The target is a PTS EIIB type-1 domain-containing protein from Actinomycetes.

Target sequence: MSQAETILNALGGWDNITDLQHCITRIRVDFKDDSKIDEAALREAGAFGVVVVGSHAQIVMGPQAEEIAEEISSLK

Starting nanobody, numbered sequentially along the chain: EVQLVESGGGVVQPGGSLRLSCAASGFTVRGTNMYWYRQAAGIERELIASIVGGNITKYVDSVKGRFTISRDNSENTMYLQMNSLRAEDTGLYYCTAMIRLGPDPNSYDAALYWGQGTLVTVSS

Backbone model:
């Protein structure tokens, strides 16, 4: 399973994601159900940090954030 | 004190192999997001390989299939095995790590720390 697939699953899949964007070091996700967010799985997949506030998460991935976000988007 | 010390660079013929080492101190390589960059003369540094989380690896297309990143947690060392070397692989190779800034384990502020680099020259 690729890194992008692992992260997508840890976010509850595209059924749970309402928006996905990135900035320089972070992936930004809006989602429906926070109980499907698996923070431990995100860290195992390379997330340095995970911040969840309401229906929004920021996942600190480092210099590959854009590449990873694009790969996740391609799995729609 | 975070330190990253690269070694293993040298002069090699096209088609040859080299193994670069990155000895780390001041943090553990297990679970730390770490990267290899390279810089050819007159060009900006290029990220070429990463090892993150539970040993997830990624490579840029130009090295995929030829280079292998790995780490040995017991030696606290990251490696880059470079096979089928080409002239365009010539450059200064840097080991890097994404390290938390400050003592707060809940802080997500981090910086990329750099070694001094090790020179790889591929020349016939």
């Amino acid at each position: 399973m690729s890194q992008a697939e692992t992260i997508l699953n840890a976010l509850g899949g595209w059924d749970n994601i309402t928006d996905l964007q990135h900035c320089i070091t972070r992936i930004r996700v809006d989602f429906k159900d926070d109980s499907k967010i698996d923070e431990a799985a995100l860290r195992e997949a390379g997330a340095f940090g995970v911040v969840v506030v309401g229906s929004h998460a920021q996942i600190v991935m480092g210099p590959q954030a854009e590449e990873i976000a694009e790969e996740i988007s391609s799995l729609k | 004190e975070v330190q990253l010390v690269e070694s293993g660079g040298g002069v090699v013929q096209p088609g040859g192999s080299l193994r670069l080492s990155c000895a780390a101190s001041g943090f553990t390589v297990r679970g730390t997001n770490m990267y290899w960059y390279r810089q050819a003369a007159g060009i900006e540094r290029e990220l070429i390989a990463s090892i993150v989380g539970g040993n997830i690896t990624k490579y840029v297309d130009s090295v995929k299939g030829r280079f292998t990143i790995s780490r040995d947690n017991s030696e606290n060392t990251m490696y880059l095995q470079m096979n089928s070397l080409r002239a365009e692989d010539t450059g200064l190779y840097y080991c890097t790590a994404m390290i938390r800034l400050g003592p707060d384990p809940n802080s997500y502020d981090a910086a990329l720390y750099w070694g001094q680099g090790t020179l790889v020259t591929v020349s016939s």

All structures and effects described here are computed predictions, not measurements.

The first step, the CDR2 edit G53A in the binder, is predicted to leave binding about where it is. G53 only grazes the target's R43, E44 and G46, and alanine still grazes R43 and E44. Elsewhere, gains such as binder N33 packing against target F48 come with losses such as binder R100 leaving that same ring. A methyl group seems tolerated, and the starting design remains the baseline.

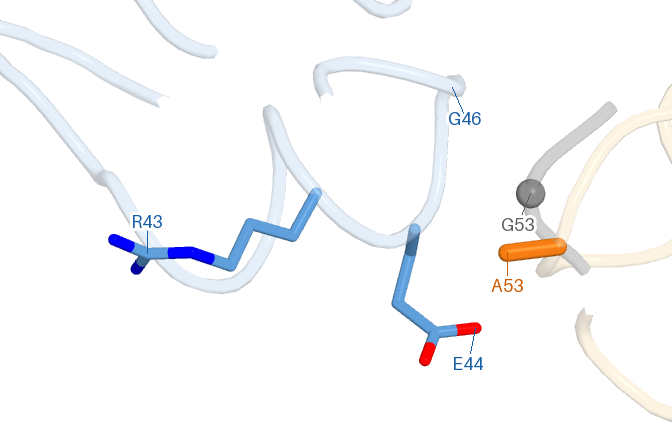
G53A, with the old residue in gray, the new side chain in orange and target residues R43, E44 and G46 in blue. The close-ups each come from a single predicted structure, whose polar contacts are dashed; some don't hold up in repeat predictions, and the text doesn't count them.

Y108F in CDR3 leaves the nanobody an about equally good binder in the model. The tyrosine lies against target G49, V50 and V51 and hydrogen-bonds to the V50 backbone. Phenylalanine loses that bond but extends the packing to target R26 and V60, which may be an even trade. Y108 stays.

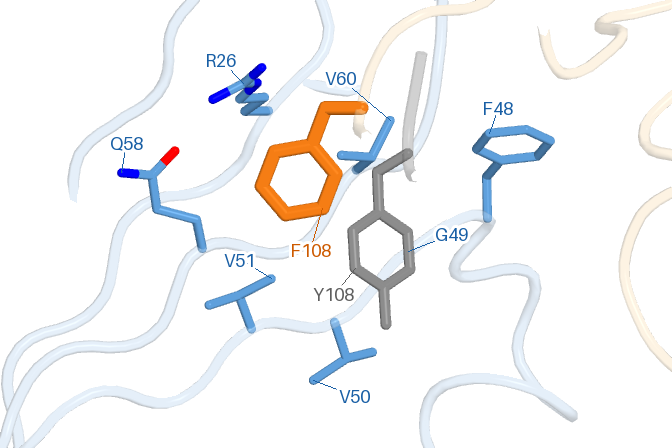
Y108F beside target residues including R26, G49, V50, V51 and V60.

The K58Y variant is expected to bind less strongly. In CDR2, K58 forms salt bridges with E67 and E71 on a target helix. The tyrosine cannot be placed reliably, but removing a positive charge opposite these glutamates is a plausible cause, and the baseline keeps lysine.

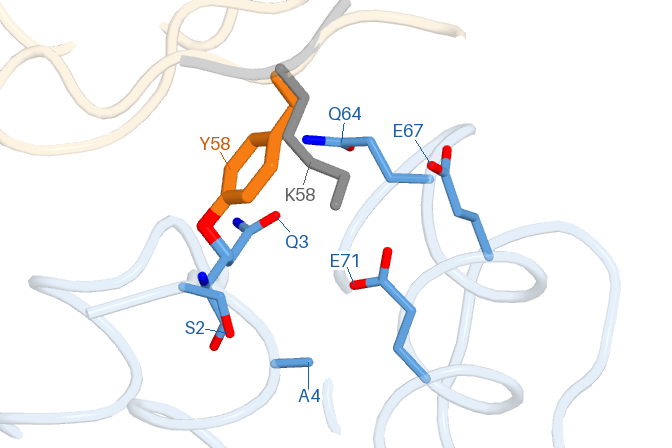
K58Y with target residues including Q3, Q64, E67 and E71.

In this binder, I99L boosts predicted binding. This CDR3 residue only brushes target F48, whether it is isoleucine or leucine, and the one other change is that binder Y108 loses its hydrogen bond to the target's V50 backbone. The contacts don't explain the gain. I99L goes into the baseline.

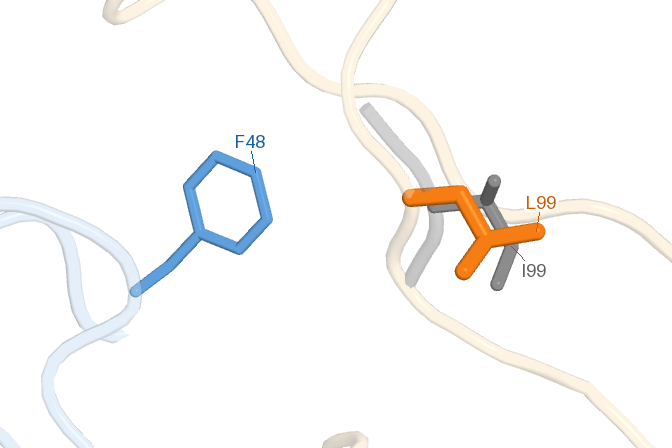
I99L next to target F48.

Here's what M98L does: it raises the modelled affinity. Both side chains pack from CDR3 against target F48 and G62, and binder K58 picks up a hydrogen bond to target Q3. Leucine is less flexible than methionine, so it may cover this nonpolar patch while giving up less freedom of movement. The baseline now carries L98 and L99.

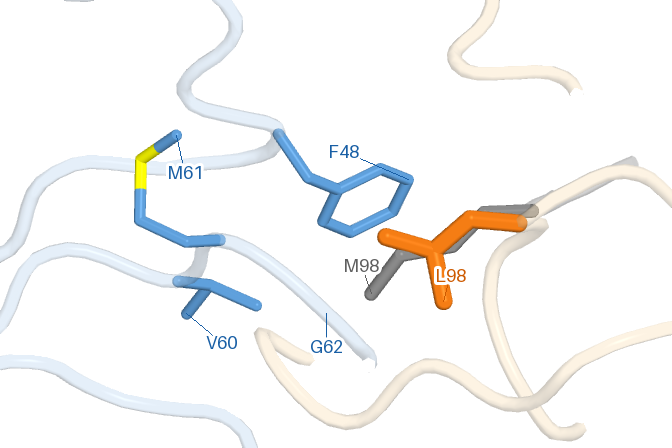
M98L with target F48, V60, M61 and G62.

Back in CDR2, the binder edit K58R leaves computed binding essentially as it is. Arginine keeps the hydrogen bond to target Q3 and the salt bridge to E71, but loses the bridge to E67. Taken with the tyrosine result, this suggests that positive charge matters more than the exact pairing. The baseline retains K58.

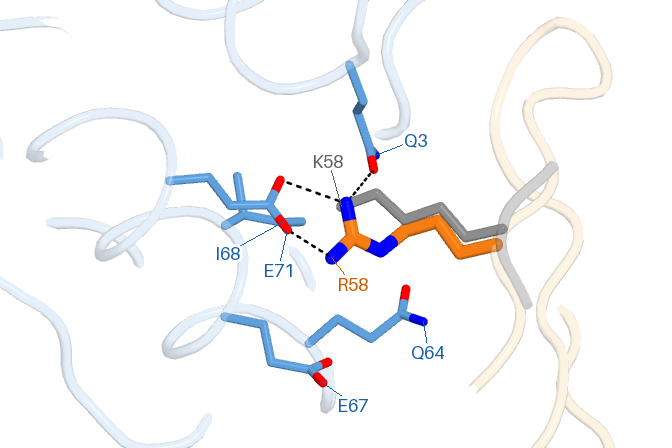
K58R with target Q3, Q64, E67, I68 and E71.

G53N makes the nanobody a weaker binder in the prediction. Where glycine made only glancing contact, asparagine hydrogen-bonds to the backbone of target R43, and binder L47 gains packing against target Q64. However, the backbone hydrogen bond between binder G54 and target E44 disappears, as does the bond from binder K58 to target Q3. The larger side chain may nudge CDR2 out of position, and the edit is dropped.

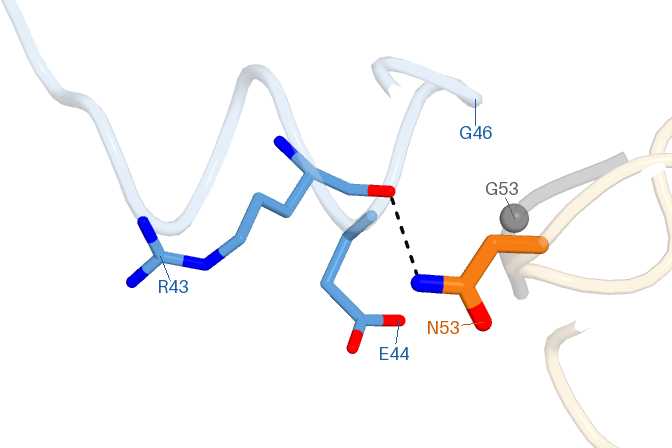
G53N beside target R43, E44 and G46.

The G53K variant is predicted to bind far less strongly. Lysine packs against target E44 and forms a salt bridge with it, which looks attractive in isolation. Meanwhile, binder L47 loses contact with target P63, and binder K58 loses its bond to target Q3 while gaining packing against E67. Fitting a long side chain here may shift how the binder sits, at a cost the salt bridge cannot repay. G53 stays.

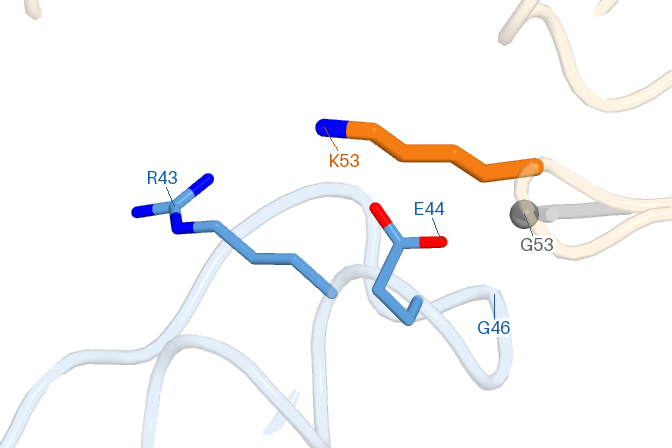
G53K beside target R43, E44 and G46.

In this binder, Y35N sharply reduces modelled binding. The CDR1 tyrosine rests on P63 in a target loop, and aromatic rings generally pair well with proline. The asparagine's position is uncertain, but a short polar group is unlikely to replace that broad surface. The baseline is unchanged.

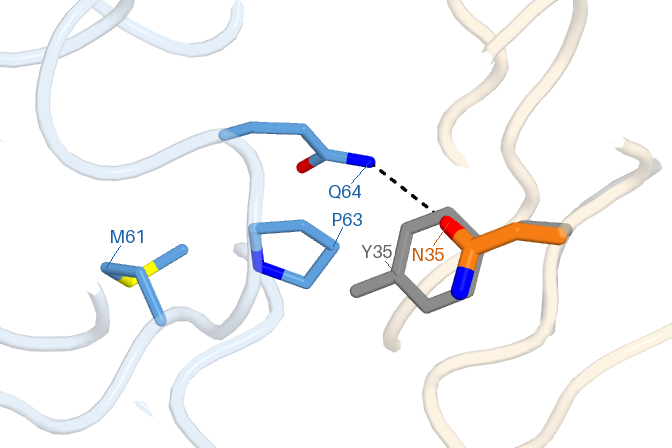
Y35N with target M61, P63 and Q64.

As for L99D, it lowers predicted affinity a great deal. Aspartate, like leucine, hardly reaches target F48, so the contact changes lie elsewhere. In CDR3, Y108 loses target V51 and A110 loses target F48. In CDR1, T32 and N33 gain packing against F48, and N33 bonds to the target's M61 backbone. One reading is that a hydrophobic residue at 99 supports the shape of CDR3 and a charge disturbs it. L99 is kept.

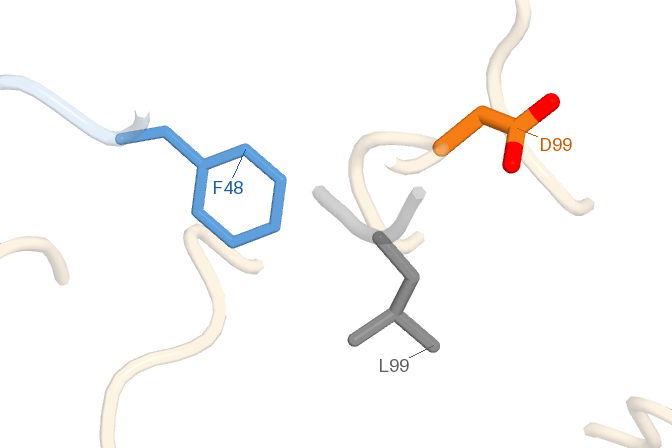
L99D next to target F48.

The next step, Y35S in the binder's CDR1, greatly weakens computed binding. The ring that lay against target P63 is gone, and the model offers no dependable placement for serine. Since serine and asparagine both fare badly, hydrogen-bonding ability alone appears to be no substitute for the ring. The baseline keeps Y35.

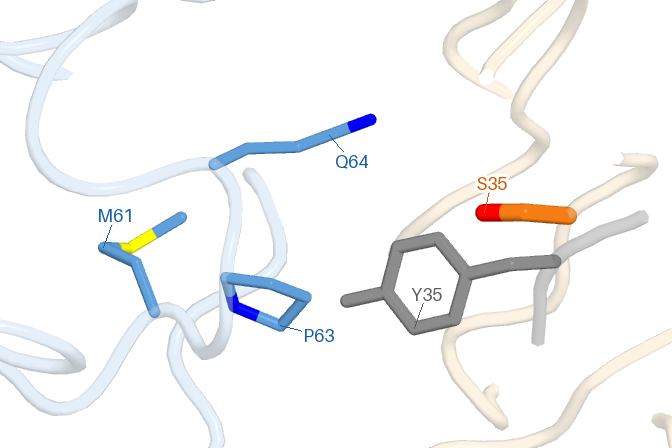
Y35S with target M61, P63 and Q64.

L98F leaves the nanobody a stronger predicted binder. Phenylalanine retains leucine's contacts with target F48 and G62 and also reaches T25 and V60. The larger, flat side chain seems to fill this mostly nonpolar patch more completely, and it offers F48 an aromatic partner. F98 joins L99 in the baseline.

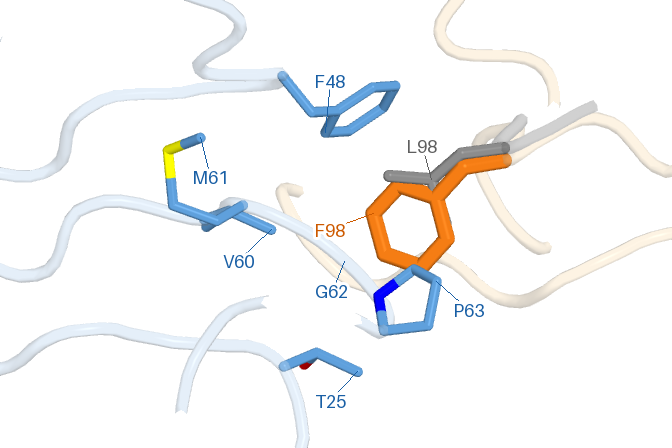
L98F among target T25, F48, V60, M61, G62 and P63.

The L112G variant is expected to bind much more weakly. L112 in CDR3 packs against target P63, the proline that binder Y35 also touches. The glycine's placement is unresolved, but it has no side chain to offer and could also loosen the loop. L112 stays.

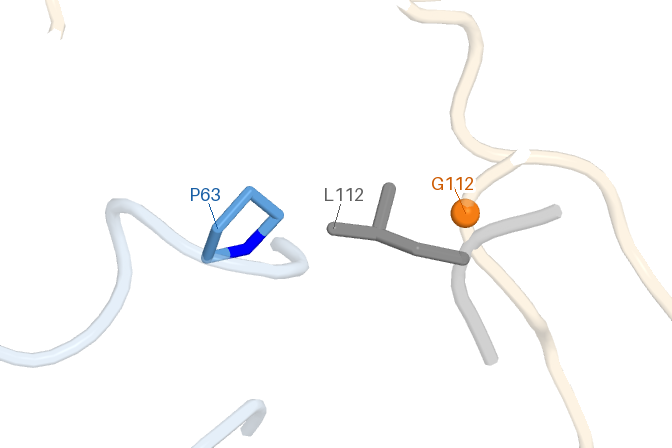
L112G next to target P63.

In this binder, F98T cuts predicted binding steeply. Phenylalanine spans target T25, F48, V60 and G62, while threonine cannot be positioned with confidence. It is smaller and more polar than methionine, leucine or phenylalanine, so it probably leaves the patch poorly covered. The baseline holds on to F98.

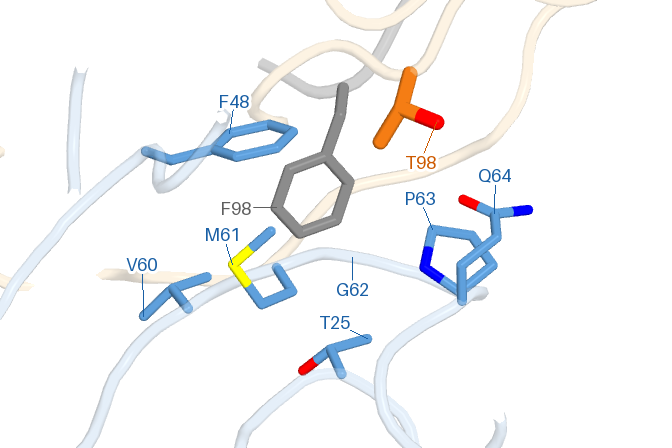
F98T with target residues including T25, F48, V60 and G62.

Here's what G54S does in CDR2: it keeps modelled affinity roughly unchanged. Glycine and serine make the same backbone-to-backbone hydrogen bond with target E44. That bond needs no side chain, which may be why a small addition matters little. The edit is not carried forward.

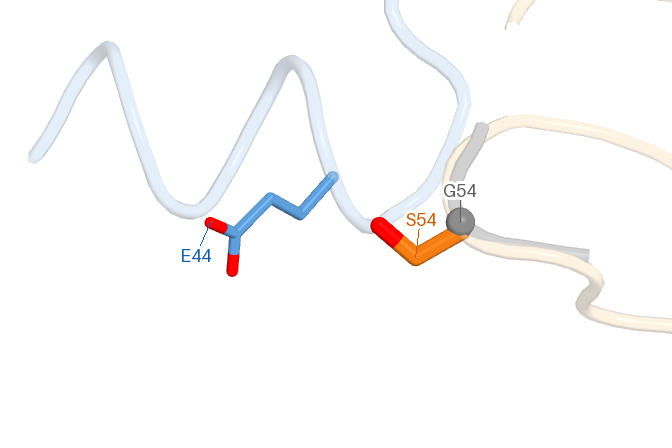
G54S next to target E44.

The CDR3 edit R100I in the binder weakens predicted binding. Isoleucine packs against target F48, as arginine does, and binder Y108 even gains a hydrogen bond to target R43 and packing against F48 and V60. These contacts don't account for the decline. Arginine can interact with an aromatic ring through its charge, but whether that matters here is a guess. R100 stays.

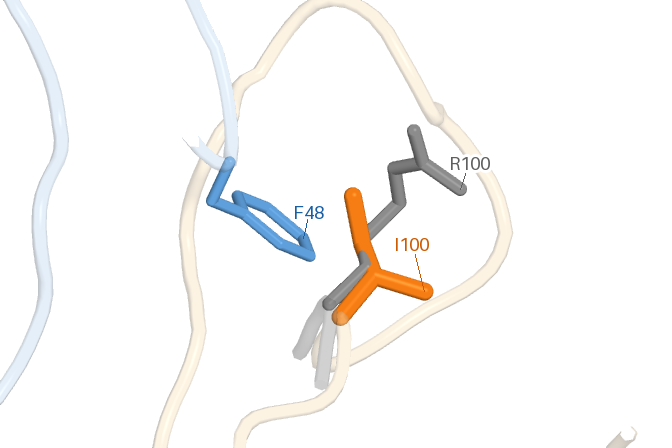
R100I next to target F48.

The best design overall carries M98F (by way of L98) and I99L. It is predicted to bind far better than the starting nanobody, and its interface is modelled with confidence.

Final sequence: EVQLVESGGGVVQPGGSLRLSCAASGFTVRGTNMYWYRQAAGIERELIASIVGGNITKYVDSVKGRFTISRDNSENTMYLQMNSLRAEDTGLYYCTAFLRLGPDPNSYDAALYWGQGTLVTVSS

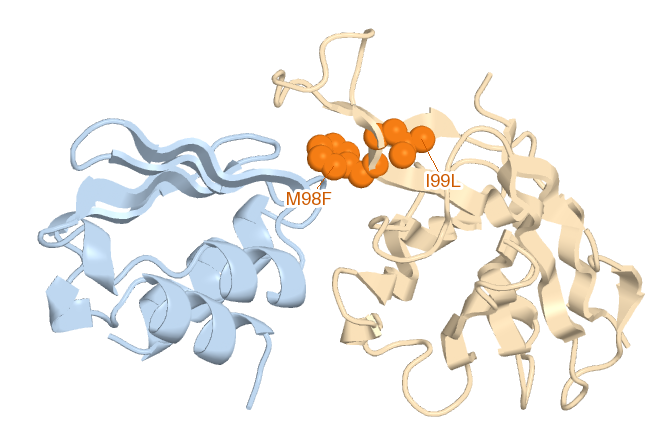
The final complex, with the target in pale blue, the binder in pale orange and the changed side chains, F98 and L99, as orange spheres.

For this target, the predictions favor generous hydrophobic cover over F48 and the loop around G62 and P63. Binder position 98 does best with a large nonpolar side chain: phenylalanine leads leucine, leucine leads methionine, and threonine is poor. Target P63 is best served by keeping the aromatic Y35 and the aliphatic L112 against it. Binder position 99 favors leucine despite making little direct contact, and 100 prefers arginine to isoleucine. At 108, either tyrosine or phenylalanine suits the target strand from G49 to V51.

In CDR2, the predictions favor lysine or arginine at 58, facing the target's acidic E67 and E71. They also favor glycine or alanine at binder position 53, with glycine or serine at 54 keeping the backbone bond to target E44. The edits to avoid are those that put larger residues at 53, remove the positive charge at 58, place an acid at 99, or shrink 35, 98 or 112 to a small polar residue or glycine.